A lysine on a target helix stands out at this site because the binder meets it in two ways, pairing with its charged tip and packing against its side chain. The target is an NADPH-dependent FMN reductase-like domain-containing protein from Ligilactobacillus aviarius, and the binder is a 120-residue nanobody.

Target sequence: MPKIAVIYGSSRHNGTGDRVVNHFKKVASTIKDAEIKFLTVRDYDLPFFDDDVPLMVPDRQLTGNAQKWVEDVKDADGYLIITPEYNRSIPEVLKNGIDYLGYEIKGKPVKIVSYSINMAGGAKAATALVDMLHMLNAVALPTNTALSKAQEWLNADGSFNQDADGYKYNVETAQNAFQEIIYYANALKDSPYQK

Starting nanobody: QVKLQQSGGGLVQPGGSLRLSCAASESIFNADAMGWYRQAPGNQRELVATILSDGGIIYADSVKGRFTISRDNAKNTVYLQMNNLEPGDTAVYYCNLLLRRSPAVAVLYWGQGTQVTVSS

The two are predicted to dock like this:
Amino acid sequence: MPKIAVIYGSSRHNGTGDRVVNHFKKVASTIKDAEIKFLTVRDYDLPFFDDDVPLMVPDRQLTGNAQKWVEDVKDADGYLIITPEYNRSIPEVLKNGIDYLGYEIKGKPVKIVSYSINMAGGAKAATALVDMLHMLNAVALPTNTALSKAQEWLNADGSFNQDADGYKYNVETAQNAFQEIIYYANALKDSPYQK
Amino acid sequence: QVKLQQSGGGLVQPGGSLRLSCAASESIFNADAMGWYRQAPGNQRELVATILSDGGIIYADSVKGRFTISRDNAKNTVYLQMNNLEPGDTAVYYCNLLLRRSPAVAVLYWGQGTQVTVSS
């Protein structure tokens, strides 16, 4: 079974992103063909990245919360990154977490799930993230999922608001994102690109 | 690390009852979710029942009114009471648990599965 890490990159509490991650937690409880863990970047309390860091050096020494973060990220076969859009990019907390990474995600697949309170669904943050993932030699999957106006069709606990128009368009969206990342994680785990 | 030990399956006649148990090796008090699945031979797995972190419960339509999910935090155990069993309920049943490991990390764990067979 592949190990899937769901990485949640919002810096805000009690916002739309918390609803989205709670929804993904509910859906994850229905998935038996993967080991799933949720990593909330802001809760690692990462100091601002300021090290003289050879990011691509294997087994580099980190300490404290940064070491925990990198080890938790390394211990997965594929990733599902949930991100809002802050000023047409990803949040600074997620960028800081990414800045601690080197080869830990190399050759591993990544599904991007962006969200916003408007119709854009965080699409520009998702595009910016693809470029960052390519820098880390990750396999950004060919399609991104954008969750438009997610606060309208998700309740605070992540259950659907079935009275909202967005509900019927998003009934299977999280399940489909999990199925996609599980497929690629299995494929690349079983047949890694050897260089 | 966390182990989910399942028990309580077996062979039963149509109309009978079984109670499945799923005992965790750690506290389930702060679980984000816990649930039961089943998979019959040649079929996709399906959700049977889920308890959410707020206490909300979801049942598959095929088991509503016949099955009851419950939890006992003192025993770190999740139960599935299955009443009025039908041959279509024959499957391997799996429990799962979404457990917080730290403020930043939650992990999904699976039980080993237990066979339920409904036949005369």
């Amino acid at each position: 079974m592949p190990k899937i890490a769901v990485i949640y990159g919002s810096s805000r509490h009690n916002g739309t992103g918390d609803r989205v991650v709670n929804h993904f937690k509910k859906v994850a409880s229905t998935i038996k063909d993967a080991e799933i863990k949720f990593l909330t970047v802001r809760d690692y309390d990462l100091p601002f990245f300021d090290d003289d860091v050879p990011l691509m050096v294997p087994d580099r020494q980190l300490t404290g919360n940064a070491q925990k973060w990198v080890e938790d990220v390394k211990d997965a076969d594929g990733y599902l990154i949930i991100t809002p859009e802050y000023n047409r990019s990803i949040p600074e907390v997620l960028k800081n977490g990414i800045d601690y990474l080197g080869y830990e995600i190399k050759g591993k697949p990544v599904k991007i799930v962006s969200y916003s309170i408007n119709m854009a669904g965080g699409a520009k943050a998702a595009t910016a993230l693809v470029d960052m993932l390519h820098m880390l030699n990750a396999v950004a999957l060919p399609t991104n999922t954008a969750l438009s106006k997610a606060q309208e069709w998700l309740n605070a606990d992540g259950s659907f608001n079935q009275d909202a128009d967005g509900y019927k368009y998003n009934v299977e969206t999280a399940q489909n994102a999990f199925q996609e990342i599980i497929y690629y994680a299995n494929a690349l785990k079983d047949s890694p690109y050897q260089k | 690390q966390v182990k989910l030990q399942q028990s309580g399956g077996g062979l039963v006649q149509p109309g009978g009852s079984l109670r499945l148990s799923c005992a965790a090796s750690e506290s389930i008090f702060n679980a984000d979710a816990m649930g039961w699945y089943r998979q019959a031979p040649g079929n996709q797995r399906e959700l049977v029942a889920t308890i959410l972190s707020d206490g909300g419960i979801i049942y598959a339509d095929s088991v509503k009114g016949r099955f009851t999910i419950s939890r006992d935090n003192a025993k770190n155990t999740v139960y599935l009471q299955m009443n009025n069993l039908e041959p279509g309920d024959t499957a391997v049943y799996y429990c799962n648990l979404l457990l917080r490991r730290s403020p930043a990390v939650a992990v999904l764990y699976w039980g080993q599965g237990t066979q339920v067979t409904v036949s005369s």

Every structure and outcome here comes from computer prediction, not experiment. Residues are numbered sequentially along each chain, not by an antibody scheme.

That lysine is the target's Lys25. The binder's CDR1, CDR2 and framework gather around its helix, while CDR3 hydrogen bonds, backbone to backbone, with the target strand from Ile36 to Thr40. Each mutant carries one or two swaps in the binder and is compared with the parent, the best design so far.

Changing aspartate 32 to phenylalanine in CDR1 gives a large predicted loss. Asp32 forms a salt bridge with the target's Lys25, which an uncharged ring cannot replace, and the mutant has no reliable placement on the target.

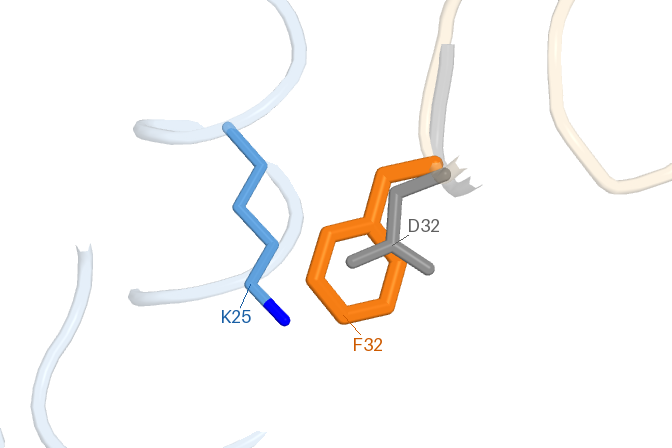
Aspartate 32 to phenylalanine, overlaid on the parent's pose near Lys25, with the old side chain gray, the new one orange and target residues blue. Each close-up shows one of several predicted models, with close polar atoms joined by dashes; a bond that most other predictions lack is treated as absent in the text.

Leucine 98 to asparagine, in CDR3, is strongly disfavored by the calculation. Leu98 packs against the target's Lys25 and Phe38. A polar amide probably suits those carbon surfaces poorly, and the binding mode becomes uncertain.

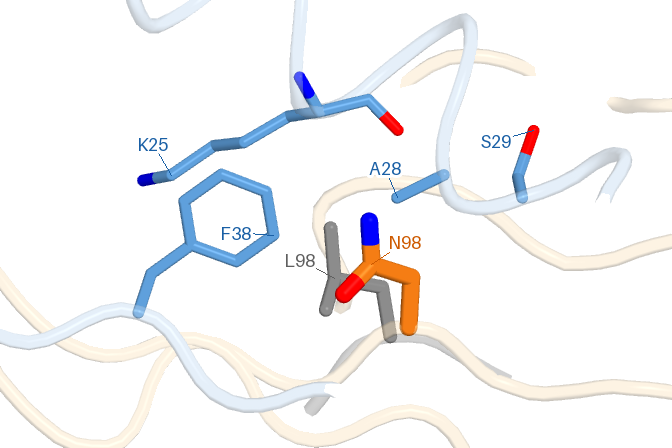
Leucine 98 to asparagine, overlaid on the parent's pose beside target Lys25, Ala28, Ser29 and Phe38.

Glycine 56 to arginine, in CDR2, is predicted to be harmful. Gly56 has no consistent contact to lose, and the mutant's position is unresolved, so the contacts offer no explanation.

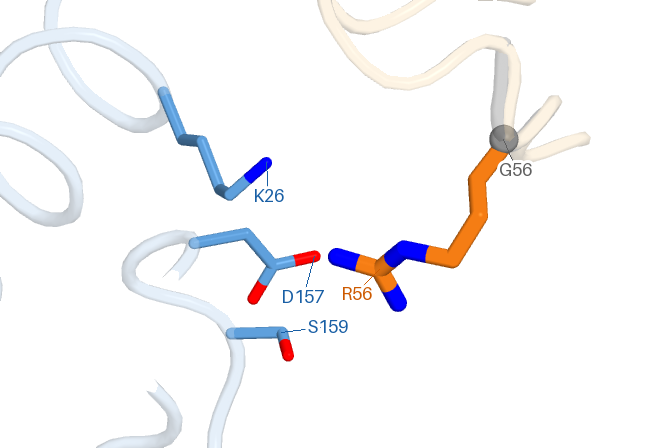
Glycine 56 to arginine, overlaid on the parent's pose near target Lys26, Asp157 and Ser159.

Swapping valine 105 to alanine in CDR3 brings a large predicted loss. Val105 rests on the target's Leu39. Alanine may be too short to keep this hydrophobic contact, and no dependable complex emerges.

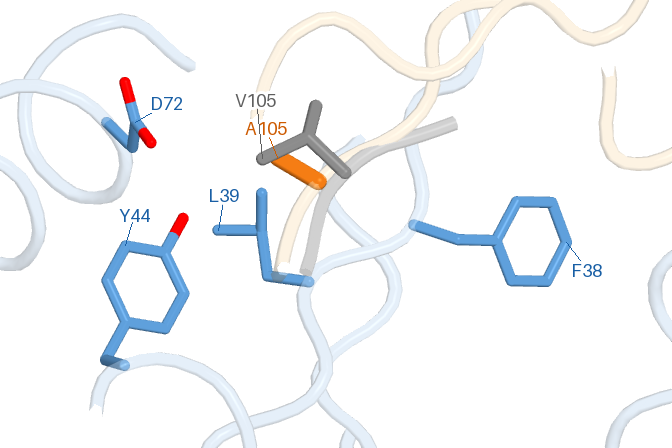
Valine 105 to alanine, with target Phe38, Leu39, Tyr44 and Asp72.

The calculation strongly disfavors alanine 106 to tyrosine. Ala106 shares a backbone hydrogen bond with the target's Phe38. The mutant does not dock convincingly, perhaps because a large ring has no room where the backbones run so close.

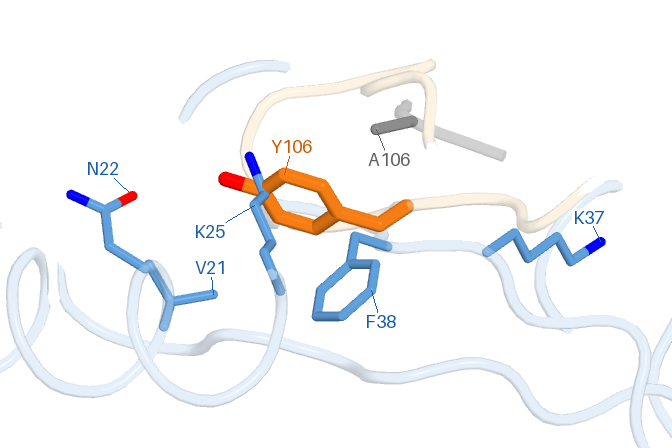
Alanine 106 to tyrosine, overlaid on the parent's pose among target Asn22, Lys25, Lys37 and Phe38.

Together, aspartate 32 to glycine and aspartate 54 to glutamine are predicted to be very harmful. The CDR2 swap removes a negative charge near the target's Asp157, which should ease repulsion, but Gly32 cannot pair with the target's Lys25. That salt bridge is a likely culprit, though the two swaps cannot be separated and the pose is uncertain.

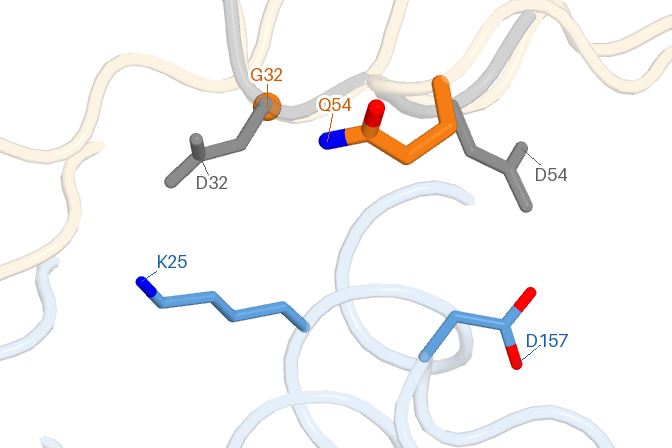
Aspartate 32 to glycine and aspartate 54 to glutamine, overlaid on the parent's pose with target Lys25 and Asp157.

Leucine 98 to proline produces a large predicted loss. Proline lacks leucine's reach toward the target's Lys25 and Phe38 and also constrains the backbone. Either could explain why the mutant finds no clear position.

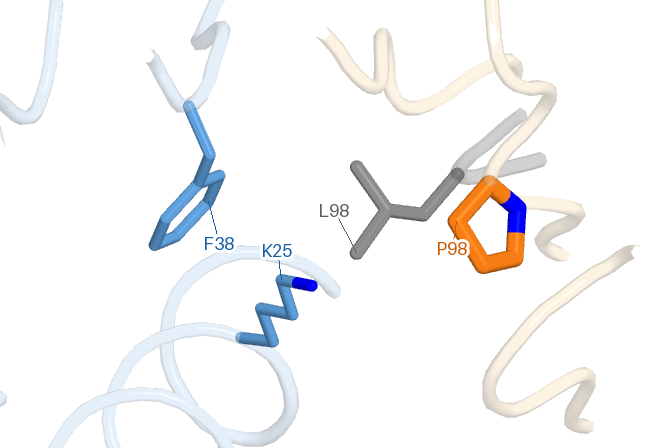
Leucine 98 to proline, beside target Lys25 and Phe38.

Leucine 98 to glutamate is strongly disfavored by the calculation. An acid might seem a natural partner for the target's Lys25, yet no trustworthy pose results. The position appears to need leucine's nonpolar packing more than a complementary charge.

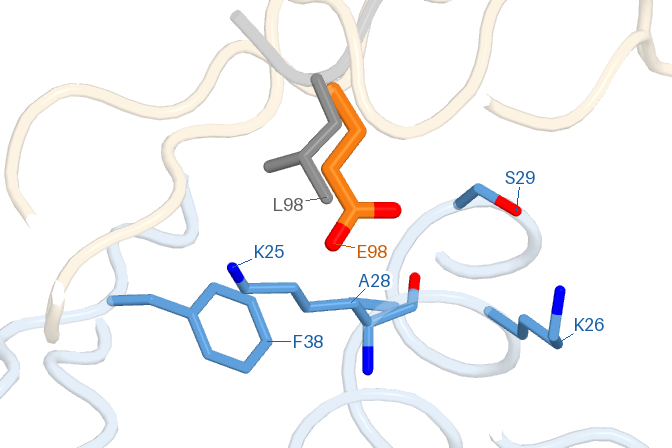
Leucine 98 to glutamate, overlaid on the parent's pose near target Lys25, Lys26, Ser29 and Phe38.

Combining alanine 104 to leucine with leucine 108 to threonine gives a large predicted loss. In the parent, Ala104 bonds to the backbone of the target's Thr40 and nestles against Asp43 and Tyr44, while Leu108 bonds to and packs on the target's Ile36. Both ends of the strand pairing change at once, so the unsettled pose cannot be blamed on either alone.

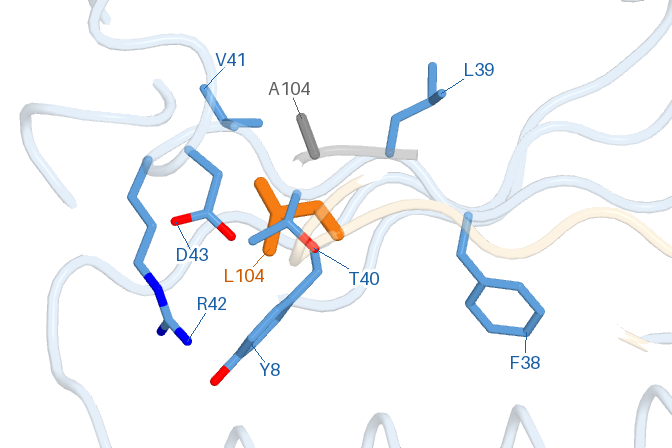
Alanine 104 to leucine, overlaid on the parent's pose near target Leu39, Thr40 and Asp43.

Alanine 33 to isoleucine, in CDR1, gives a large predicted gain. Ala33 only grazes the target's Ser29, whereas Ile33 packs against its Lys25 and Lys26. Lysine has a long hydrocarbon stem, and the branched side chain probably fills spare space against those stems. This mutant becomes the parent.

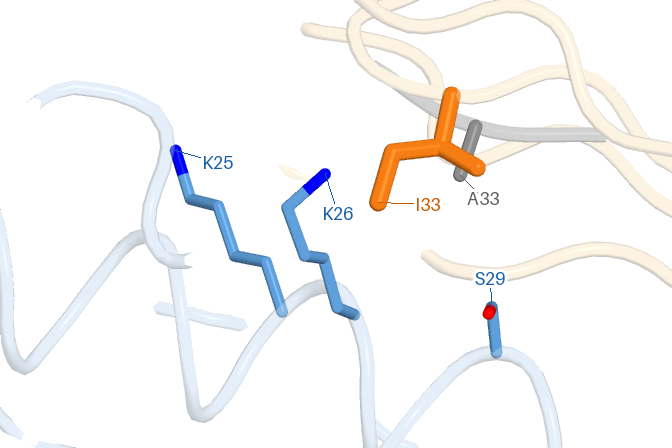
Alanine 33 to isoleucine, with target Lys25, Lys26 and Ser29.

Leucine 108 to phenylalanine is predicted to be harmless, though no real help. The ring keeps the backbone bond to the target's Ile36 and the packing on Ser29, and adds contact with Ala28 and Phe38. Elsewhere, the binder's Asp32 loses its salt bridge, Leu52 leaves the target's Lys26, and Leu98 leaves the target's Phe38. Gains and losses seem to cancel, and the parent keeps Leu108.

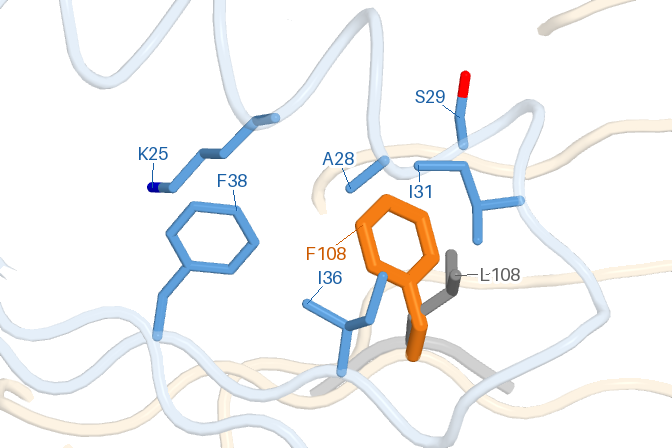
Leucine 108 to phenylalanine, among target Ala28, Ser29, Ile36 and Phe38.

Alanine 104 to phenylalanine is predicted to be very harmful. Alanine fits against the target's Asp43 and Tyr44 beside its backbone bond to Thr40, but the mutant cannot be placed with confidence. Crowding is a plausible cause, and would also fit the earlier mutant with leucine here.

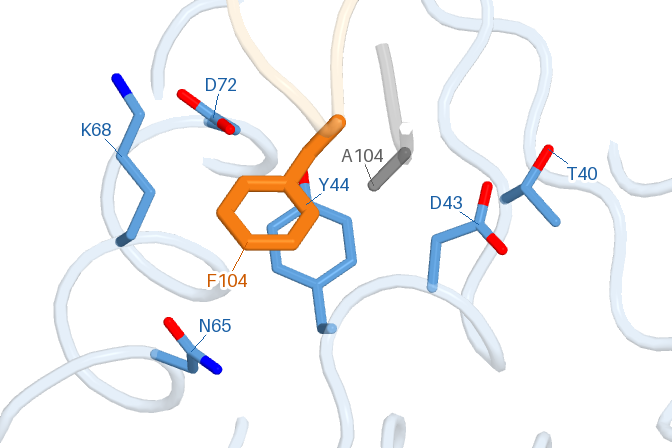
Alanine 104 to phenylalanine, near target Thr40, Asp43 and Tyr44.

The calculation strongly disfavors aspartate 32 to phenylalanine paired with glycine 56 to arginine. The acid that pairs with the target's Lys25 is gone, and the binding mode is undefined. Each swap was unfavorable in the starting design, and Ile33 does not rescue the pair.

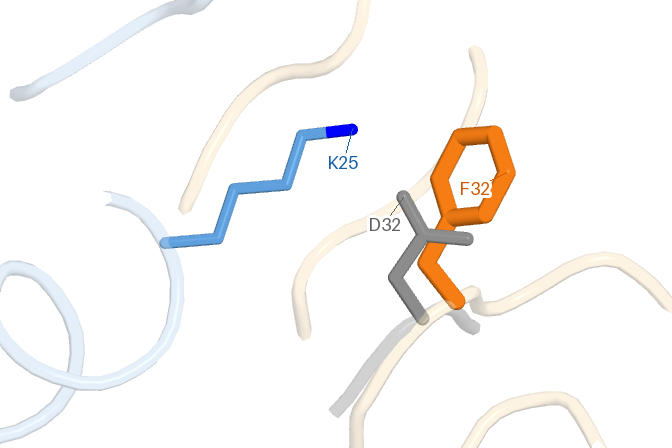
Aspartate 32 to phenylalanine, beside target Lys25.

Leucine 98 to tyrosine with proline 103 to leucine yields a large predicted loss. Pro103 only brushes the target's Asp43, whereas Leu98 packs on the target's Lys25 and Phe38. Earlier swaps cast suspicion on position 98, but with two changes and no settled pose, the cause stays open.

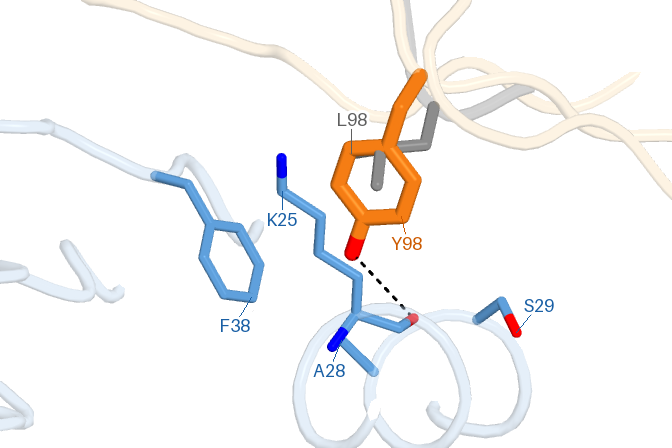
Leucine 98 to tyrosine, with target Lys25, Ala28, Ser29 and Phe38.

Aspartate 54 to serine together with glycine 56 to arginine is favored by the calculation. Asp54 sat near the like charge of the target's Asp157, and Ser54 now hydrogen bonds to and packs against that residue. Where glycine made no lasting contact, Arg56 forms a salt bridge with the target's Asp157 and a hydrogen bond to its Ser159. CDR2 thus appears to trade repulsion for attraction. Arg56 alone was disfavored in the starting design, so context seems to matter, but neither swap can take sole credit. Both pass into the new parent.

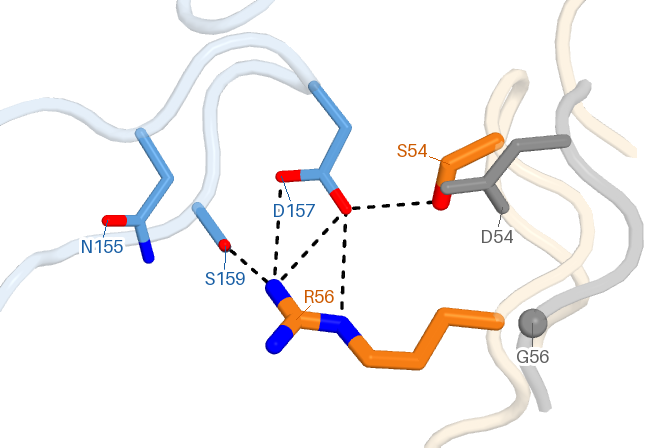
Aspartate 54 to serine and glycine 56 to arginine, with target Asn155, Asp157 and Ser159.

Isoleucine 58 to aspartate, in CDR2, is predicted to be helpful. Ile58 hardly reaches the target's Lys26, while Asp58 forms a salt bridge with it, and the binder's Ile33 gains packing on the target's Ser29. The lysine's charged tip probably suits an acid better than a loosely placed hydrophobic group. The swap is carried forward.

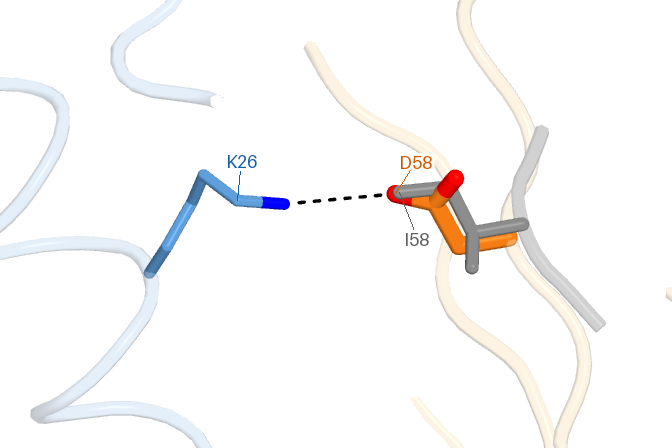
Isoleucine 58 to aspartate, beside target Lys26.

Valine 107 to leucine brings a predicted loss. Both side chains pack on the target's Lys37, so the contacts do not explain the difference. Valine's greater preference for strand geometry may matter.

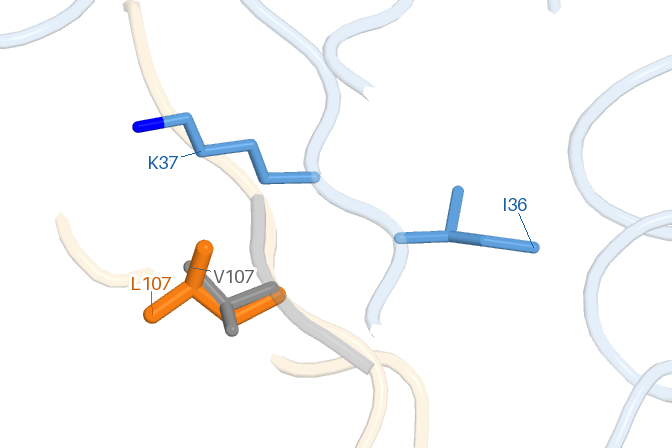
Valine 107 to leucine, with target Ile36 and Lys37.

Aspartate 32 to phenylalanine with arginine 100 to proline is strongly disfavored by the calculation. Asp32 both packs on and pairs with the target's Lys25, whereas Phe32 makes only glancing contact. Neither residue at position 100 touches the target consistently. The lost salt bridge fits the other swaps at position 32, though proline may also disturb CDR3.

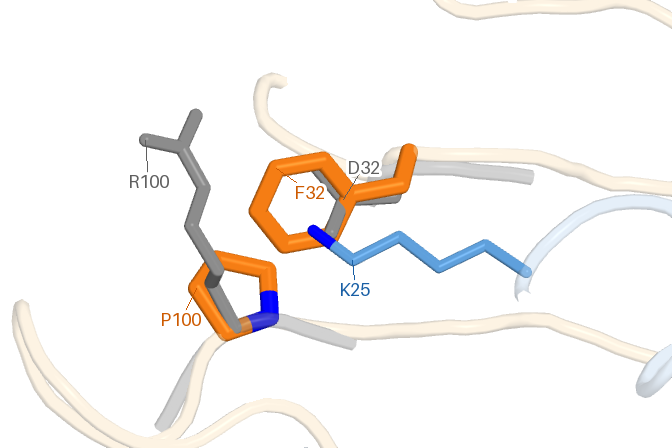
Aspartate 32 to phenylalanine and arginine 100 to proline, with target Lys25.

The best design overall carries alanine 33 to isoleucine, aspartate 54 to serine, glycine 56 to arginine and isoleucine 58 to aspartate. It shows a large predicted gain over the start, with a confidently modelled interface. In this model Arg56 keeps its hydrogen bond to the target's Ser159, but the binder's Leu52, rather than Ser54 or Arg56, makes the steady contact with the target's Asp157.

Final nanobody: QVKLQQSGGGLVQPGGSLRLSCAASESIFNADIMGWYRQAPGNQRELVATILSSGRIDYADSVKGRFTISRDNAKNTVYLQMNNLEPGDTAVYYCNLLLRRSPAVAVLYWGQGTQVTVSS

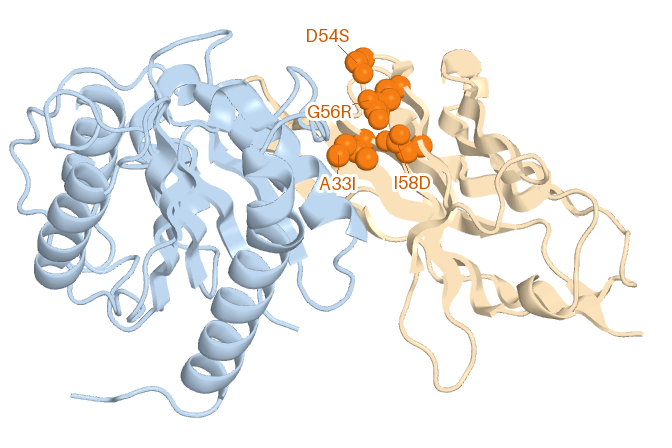
The final complex, with the target pale blue, the binder pale orange and the side chains that differ from the start as orange spheres.

The predictions favor a binder that meets the target's Lys25 and Lys26 with both charge and packing: acids at binder positions 32 and 58, and branched hydrophobic side chains at 33 and 98. Near the target's Asp157 and Ser159, they favor serine at binder position 54 combined with arginine at 56.

Along the target strand, they favor preserving the binder's backbone pairing, with small alanines at 104 and 106, valines at 105 and 107, and leucine or phenylalanine at 108. The binder's Tyr37, Arg45, Asn96 and Trp110 hold the target from Ser29 to Lys32, though no mutant tests them. The changes predicted to be most costly, and so the ones to avoid, are removing the binder's acid at 32, replacing its Leu98, shortening its Val105 and adding bulk at 104 or 106.